The starting design was a 91-residue helical minibinder set against a bacterial class II cytochrome c.

Target sequence: MKRYLSLAIAGLFYAATSAQAAEPLVLQQVMKDLGKNMQIVTDGISREDWVLVEHTAHLVGEHPEAPMNEKVRIMAFMGSDMSKFKSFDGQTHEAAHEMAEAAKAKDGQKVISAFQKLQSGCLSCHQAFRPAFVEHFYGKSAN

Starting binder: QEELEAEERELRRRLREFKRNNEGDLDLFNYDFRRKKKRLKKLKAEGDPEAEAEIAQLEEEIAADEEEERELFRAVVEYFREKIREVRALQ

Predicted structure:
């Protein structure tokens, strides 16, 4: 009887903890908006709408920051991986600036080159960090 | 009991590592802060008197960014200390 009661309590505890850990980060909305902006860049390139590409590249490179409490949680999670995160962050911001400058100059080939660097940086960061990030912030954090 | 003690040791280890890795040069989430520091250093090395207004503006912005970065550093340290206190209270 005590073991069965303990298992039932543990199950309820897991459910409650999972519900608390499921609250979305502001970063999630930032990433959704970045994804939409990357689609707009692709459309702008196809239509040779360099004004649109330049504007959208600035939105990508100047995206909102997470609030302080969220930055704290992310940094505590990153630990020693912070230098790798900074490297990917720098690569993506630099590529976004390069893309905006290329679009201002109406240089479509340089826009495509910068877009490739930007996508590569985003992918590298996601491959390095997304599985552990999702598990920590949205998954079974009660573990 | 031993799991809680191990968790406390890991939290203390991560706190020490965080302080060591981020001692002195905080540019944690602010790409513009890093960019502004590089620009300021370049302008000062060039020594152009016509850049004096831009130098003053950058110095003011960098000082504000430094305060925000110090706030972030303190907040992360306090986050770890709070987690350590919580684990100790369960022991």
């Amino acid at each position: 009887m005590k073991r069965y009661l303990s298992l039932a309590i543990a199950g309820l505890f897991y459910a409650a903890t999972s519900a608390q850990a499921a609250e979305p980060l502001v970063l999630q909305q930032v990433m959704k908006d970045l994804g939409k902006n990357m689609q707009i860049v692709t459309d702008g390139i196809s239509r040779e709408d360099w004004v649109l590409v330049e504007h959208t590249a600035h939105l990508v490179g100047e995206h909102p920051e997470a609030p302080m409490n969220e930055k704290v949680r992310i940094m505590a999670f990153m630990g020693s991986d912070m230098s790798k995160f900074k490297s990917f962050d720098g690569q993506t911001h630099e590529a976004a600036h390069e893309m905006a400058e290329a679009a201002k100059a109406k240089d479509g080939q340089k826009v495509i080159s910068a877009f490739q660097k930007l996508q590569s940086g985003c992918l590298s960061c996601h491959q390095a960090f997304r599985p552990a990030f999702v598990e920590h912030f949205y998954g079974k954090s009660a573990n | 009991q031993e799991e809680l003690e191990a968790e406390e040791r890991e939290l203390r280890r991560r706190l020490r590592e965080f302080k060591r890795n981020n001692e002195g040069d905080l540019d944690l989430f602010n790409y513009d802060f890093r960019r502004k520091k590089k620009r300021l250093k370049k302008l000062k090395a060039e020594g152009d008197p016509e850049a004096e207004a831009e130098i003053a503006q950058l110095e003011e912005e960098i000082a504000a960014d430094e305060e925000e970065e110090r706030e972030l550093f303190r907040a992360v340290v306090e986050y770890f200390r709070e987690k350590i206190r919580e684990v100790r209270a369960l022991q």

Binder helix 3 lay along a largely nonpolar stretch of the target, with L72, V76, Y79 and F80 together covering target M68, K71, V72, M75 and A76. Binder F18 in helix 1, and L28 and F29 in the following loop, also gathered around target M75. Binder R14 hydrogen-bonded to the backbone of target A76 and F77, binder D27 formed a salt bridge with target K86, and binder Y31 in helix 2 rested on target G90 and H93.

All the structures and binding outcomes here came from computation, and none was measured. Each variant was built on and compared with the reference, meaning the best design up to that point.

## Variant 1: E68D

Binder E68, in helix 3, sat near the like-charged target E65 and was shortened to aspartate. Predicted binding stayed about the same. D68 made no steady target contact, while binder D27 now lay near target E65, so one repulsion may simply have replaced another. The starting design remained the reference.

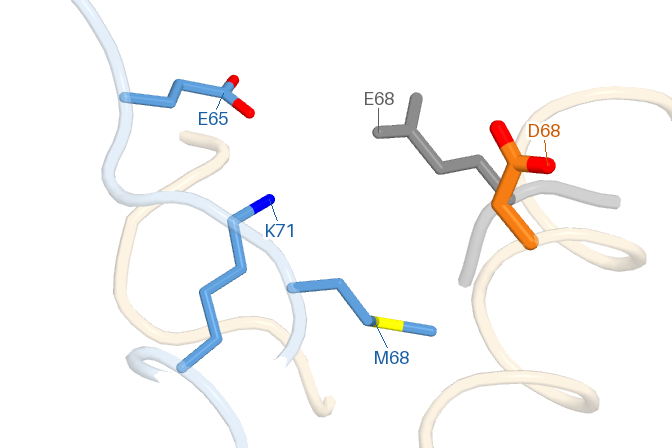
Binder E68D beside target E65, M68 and K71, with the old side chain gray, the new one orange and target residues blue. These views use one predicted model apiece and draw its polar contacts as dashes; some don't hold up in repeat predictions, and the text doesn't count them.

## Variant 2: D27E, E71P, A75G

Binder D27, at the end of helix 1, held the salt bridge to target K86, while E71 and A75 in helix 3 only grazed target M68 and V72, respectively. Together the swaps were predicted to weaken binding, and they were dropped.

The pose moved, E27 had no steady partner, and binder L28 and F29 came off target M75. Losing the bridge could explain the result, as could putting both proline and glycine into a helix, but the effects could not be separated.

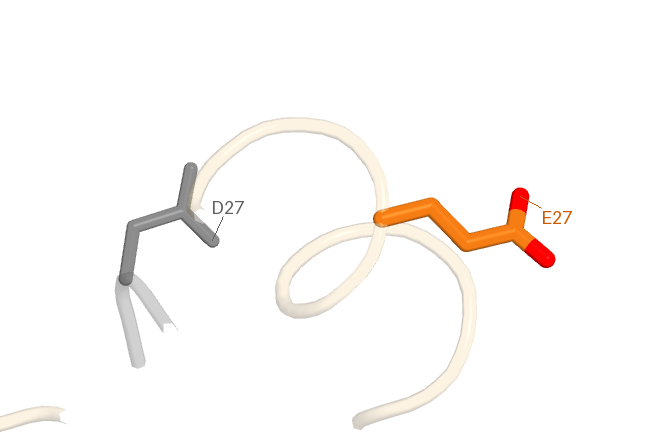
Binder D27E, with the old binder laid onto the new pose and no target residue close enough to draw.

## Variant 3: N22A

Binder N22, late in helix 1, made only glancing contact with target K86. Alanine here was predicted to boost binding, and this variant became the reference.

A22 itself only brushed target M82, but binder F18 and D25 now packed against that methionine, and binder G24 made a backbone hydrogen bond to target K86. Binder L28 left target M75, and binder F29 left target F85. Alanine suits a helix better than asparagine does and may have helped this segment settle against the target.

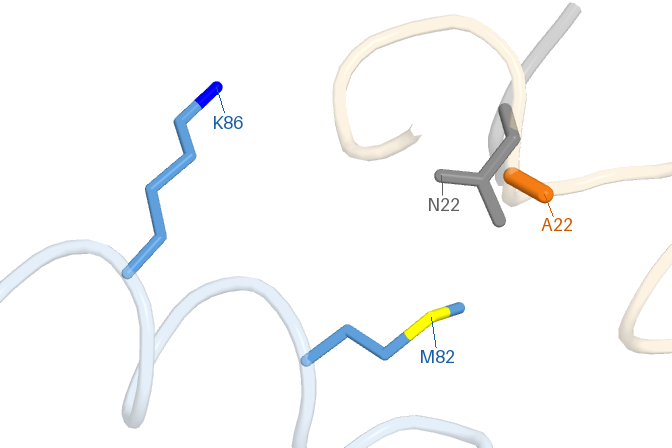
Binder N22A with target M82 and K86.

## Variant 4: F29Q

The ring of binder F29 reached from the loop onto target K71, I74 and M75. Replacing it with glutamine was expected to reduce affinity, so phenylalanine stayed.

Q29 only skimmed target K86, and binder G24 and D25 lost their hold on target K86 and M82. A polar amide is a poor substitute for a ring against nonpolar side chains, and the ring probably anchored the neighboring residues too.

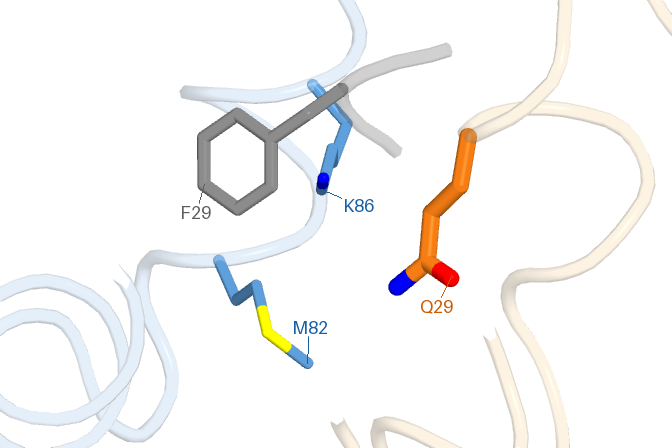
Binder F29Q near target M82 and K86, with the old binder laid onto the new pose.

## Variant 5: E71I

In the reference, binder E71 leaned on target M68 from helix 3. The swap to isoleucine left predicted affinity essentially unchanged and was not kept. I71 hardly reached the methionine, which suggests that a short, branched side chain here could make little use of being hydrophobic.

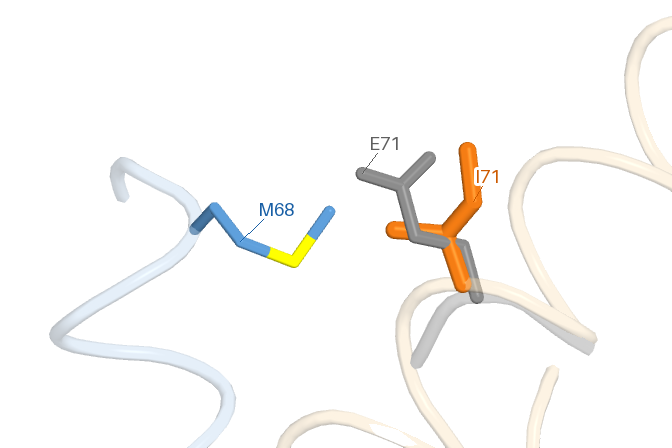
Binder E71I and target M68, with the old binder laid onto the new pose.

## Variant 6: Y31G

Binder Y31 lay against target G90 and H93, and glycine removed its side chain altogether. This was predicted to diminish binding, and the reference stood.

G31 made a backbone hydrogen bond to target D89, but binder D25 slipped off target M82 and S83, and binder R34 sat near the like-charged target K86. A glycine in a target helix leaves room for a flat ring, and the new bond apparently could not make up for leaving that surface bare.

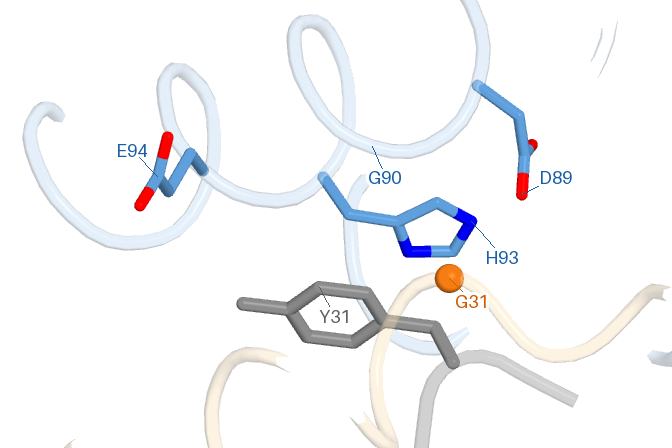
Binder Y31G with target D89, G90, H93 and E94.

## Variant 7: G24N

Binder G24, near the end of helix 1, hydrogen-bonded to target K86 through its backbone. With asparagine there, no real change in binding was predicted, and the reference kept its glycine. N24 made the same bond, as makes sense for an interaction that needs no particular side chain.

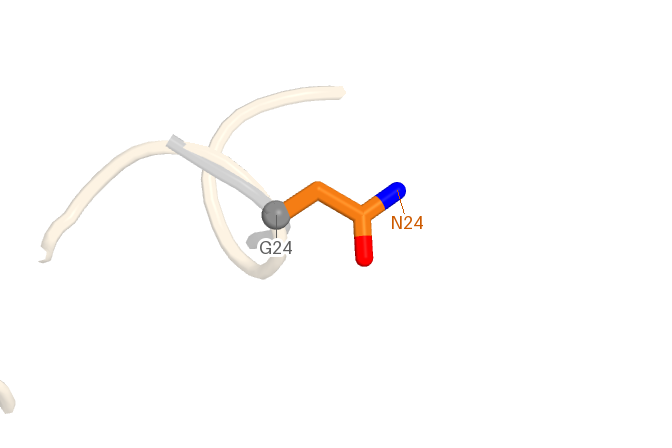
Binder G24N, with the old binder laid onto the new pose and no target residue within drawing range.

## Variant 8: Y31T

Threonine replaced binder Y31, the ring covering target G90 and H93. A large reduction in affinity was expected, and the swap was discarded.

T31 made only faint contact with target D89 and G90. Binder G24 lost its bond to target K86, and binder D25 left target M82 and S83. Threonine kept a hydroxyl but lacked the ring's reach and breadth, which were probably what mattered. The contacts did not fully explain why it fared worse than glycine.

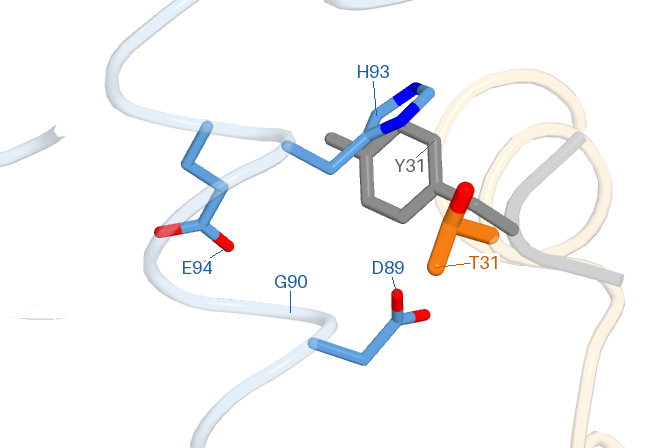
Binder Y31T with target D89, G90, H93 and E94.

## Variant 9: Y79K

Binder Y79, in helix 3, covered target V72 and A76 and was changed to lysine. Binding was predicted to weaken sharply, so tyrosine was retained.

K79 still touched target V72 but traded A76 for R73, and binder V76 lost target M75. Lysine likely covered this nonpolar patch less well than a ring, and it also brought a positive charge toward an arginine.

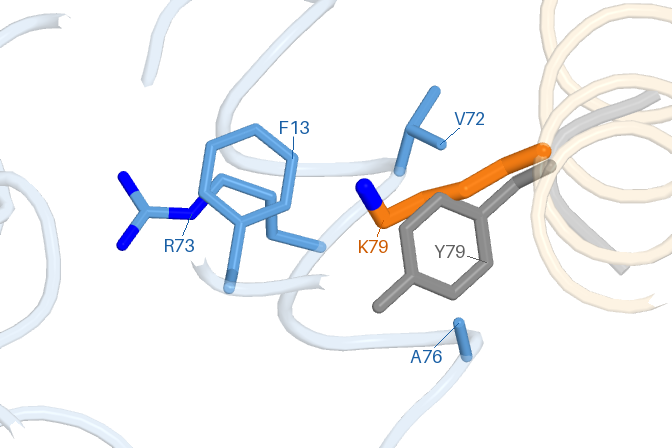
Binder Y79K with target F13, V72, R73 and A76.

## Variant 10: Y31P

This swap put proline at the start of helix 2, where binder Y31 met target G90 and H93. It was predicted to diminish binding and was set aside.

P31 kept contact with target H93 but not G90. Binder D25 again came away from target M82 and S83, and the bond from binder G24 to target K86 disappeared. Glycine, threonine and proline all disturbed D25, suggesting that the tyrosine both covered its own patch and helped position the preceding segment.

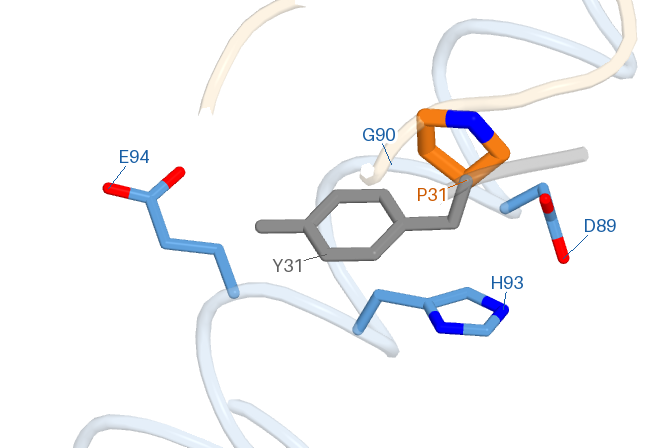
Binder Y31P with target D89, G90, H93 and E94.

## Variant 11: L28A

Binder L28, in the loop, pressed against target M82, F85 and K86. Trimming it to alanine was expected to enhance affinity, and the result became the new reference.

A28 touched only target K86, but binder F29 gained target M82, binder L26 reached target M75, and binder F18 moved from M82 to M75. The leucine may have been crowding the loop, so that removing bulk let its neighbors fit better.

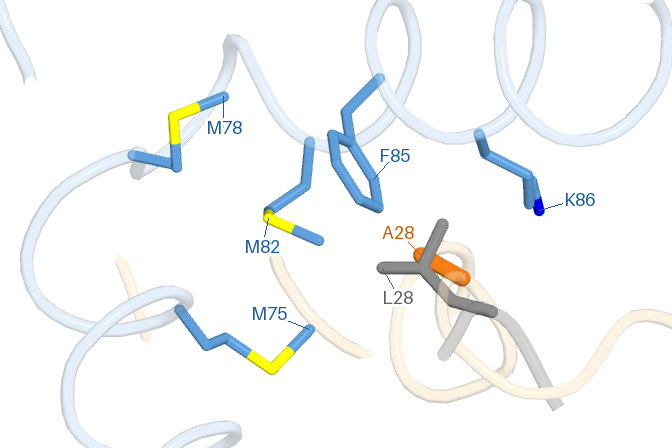
Binder L28A with target M75, M78, M82, F85 and K86.

## Variant 12: L26I, A28L, F80R

Binder L26 in helix 1 rested on target M75, A28 in the loop on target K86, and F80 in helix 3 on target A76. The combination was predicted to weaken binding severely and was abandoned.

The variant could not be placed on the target with confidence, leaving no new contacts to interpret. Restoring L28 undid a favorable swap, although earlier designs had docked with it. Branching at position 26 or a charge beside target A76 might have added to the damage, but neither was tested alone.

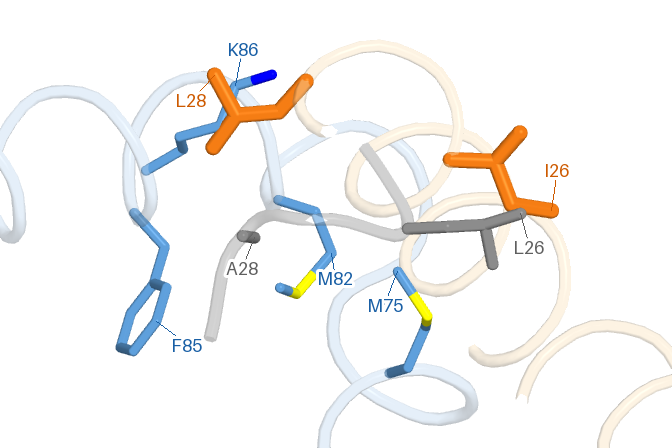
Binder A28L and L26I near target M75, M82, F85 and K86, with the variant laid onto the earlier design's pose.

## Variant 13: R81E

Binder R81, in helix 3, had no steady contact with the target. Reversing its charge made little difference to expected affinity, and the reference was unchanged. E81 was no more engaged, so the position probably lay outside the interface. A new hydrogen bond from binder Y31 to target E94 brought no evident benefit.

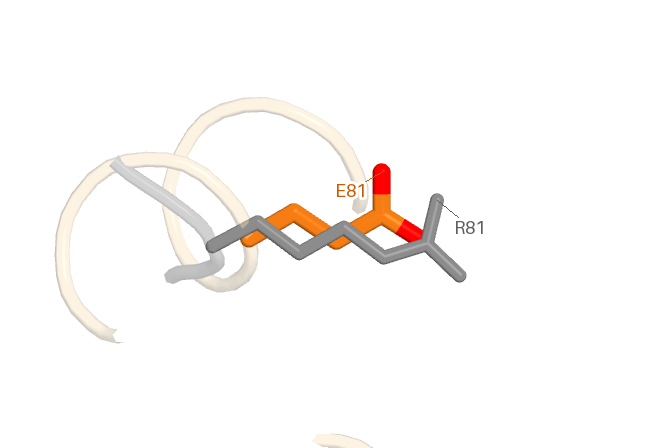
Binder R81E, with no target residue near enough to draw.

## Variant 14: L26V, N30R, F80Y

Binder L26 touched target M75, loop residue N30 lay just within reach of target E65, and F80 sat on target A76. These swaps together were predicted to diminish binding greatly, and none was kept.

V26 nearly lost target M75. R30 formed a salt bridge with target E65 but also approached the positive K71, and Y80 added a hydrogen bond to the backbone of target A76. Meanwhile binder R14, F18 and G24 lost contacts with target F77, M75 and K86, respectively. The new polar bonds apparently did not offset this loosening of helix 1, though no single swap could be blamed.

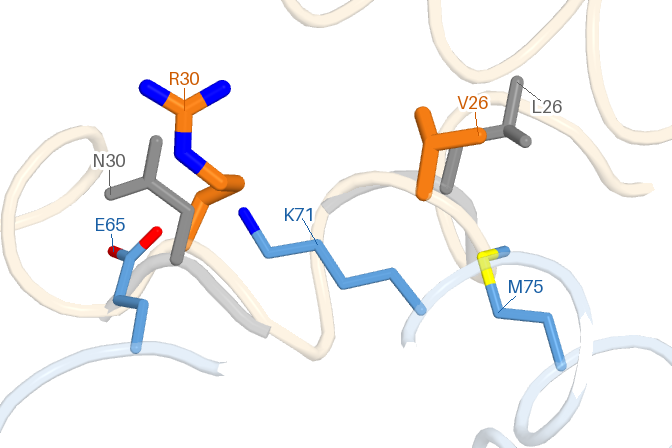
Binder N30R and L26V with target E65, K71 and M75.

## Variant 15: E23P, G24N, A75G

In helix 1, binder E23 had no steady partner and G24 made the backbone bond to target K86. Binder A75 in helix 3 lightly touched target V72. The set was predicted to strengthen binding, and all three swaps passed into the reference.

P23 stayed clear of the target, N24 kept the bond, and G75 still grazed V72. Binder D25 lost target S83 and its salt bridge to K86, and binder L26 left target M75, so the contacts did not explain the gain. Proline might have stiffened the approach to the loop, but it was never tried alone, and G24N had been neutral on an earlier reference.

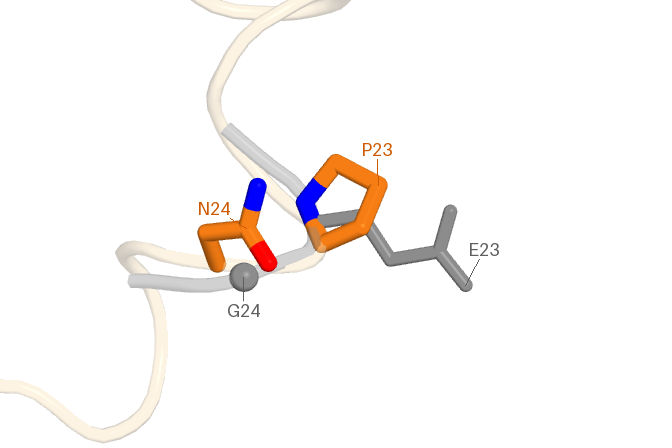
Binder G24N and E23P, with no target residue close enough to show.

## Variant 16: E17M, R34K, F80Y

Binder E17 in helix 1 skimmed target G79 and S80. R34 in helix 2 lay along target K86 and formed a salt bridge with D89, and binder F80 covered target A76. Affinity was expected to fall with these swaps, so the reference held.

M17 found no steady contact, and K34 lost the bridge while staying near the like-charged target K86. Y80 again bonded to the backbone of target A76, but binder V76 left that residue and binder Y31 left target G90 and E94. Lysine's shorter reach was a plausible cause, though the other swaps may have contributed.

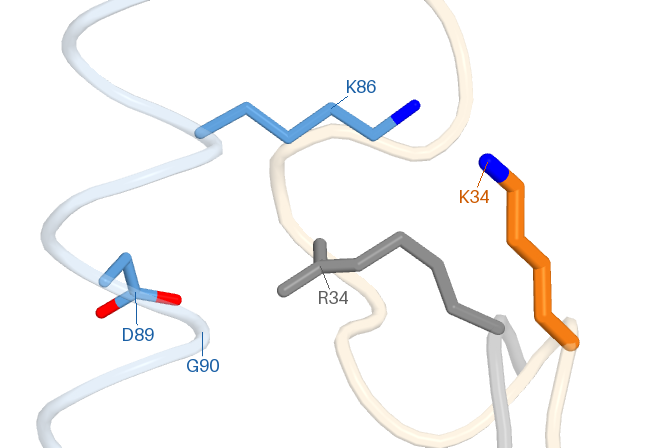
Binder R34K with target K86, D89 and G90.

## Variant 17: E71H

Histidine took the place of binder E71, which rested against target M68. Predicted binding was about level with the reference, and glutamate stayed. Like isoleucine before it, H71 made only marginal contact with M68, suggesting that this edge contact contributed little.

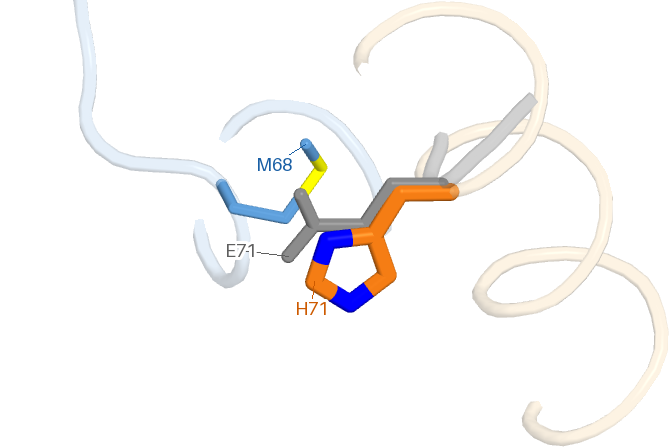
Binder E71H with target M68.

## Variant 18: L72F

Binder L72, in helix 3, nestled among target M68, K71, V72 and M75. Enlarging it to phenylalanine was predicted to weaken binding substantially, and leucine was kept.

F72 touched the same residues, but the pose shifted. Binder F18 moved from target M75 to M82, binder D25 lost M82, and binder N24 lost its bond to target K86. The ring was probably too bulky for a spot that leucine already filled.

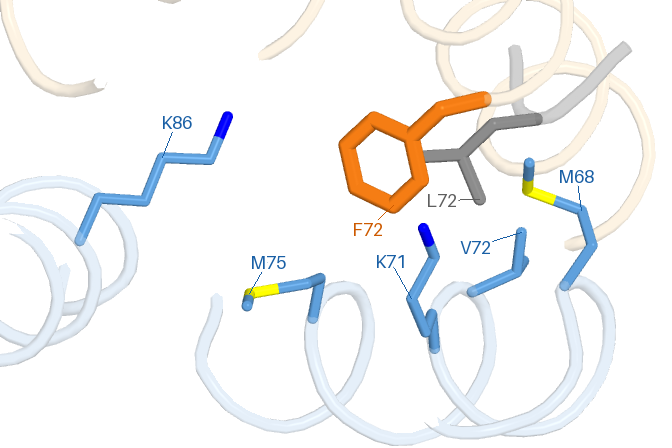
Binder L72F with target M68, K71, V72, M75 and K86.

## The final design

The best design was variant 15, carrying N22A, E23P, G24N, L28A and A75G. It had a confidently modelled interface and was predicted to bind far more strongly than the start.

Final binder: QEELEAEERELRRRLREFKRNAPNDLDAFNYDFRRKKKRLKKLKAEGDPEAEAEIAQLEEEIAADEEEERELFRGVVEYFREKIREVRALQ

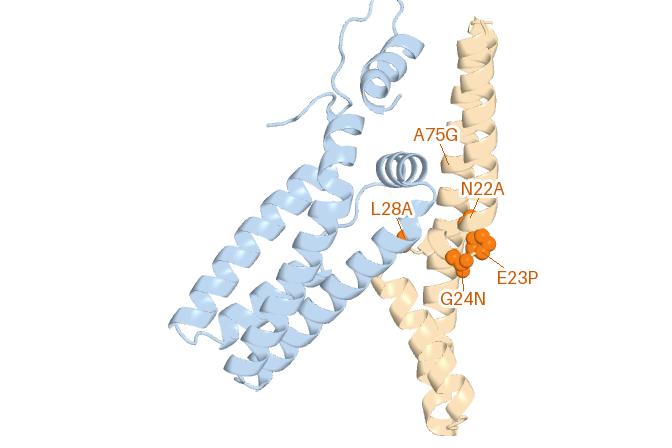
The whole final complex, with the target pale blue, the binder pale orange and side chains that differ from the start as orange spheres.

## What this target wants from a binder

The predictions favored close nonpolar packing around target M75 and the neighboring M68, V72, A76 and M82. On the binder, that meant leucine at 72 and aromatic rings at 29 and 79, with another ring at 31 over target G90 and H93. Binder F18, V76 and F80 completed the surface, though none was varied alone. Alanine was preferred to the original residues at 22 and 28, while 71 and 81 tolerated the swaps tried.

Around the edge, the favored design used binder R14 against the backbone of target A76 and F77, binder D27 and the backbone of N24 against target K86, and binder R34 against target D89. These pairings were less directly tested.

The predictions argued against extra bulk at binder 28 or 72, glutamine at 29, lysine at 79 and small residues at 31. They also gave no support to adding hydrogen bonds or salt bridges at the cost of the surrounding packing.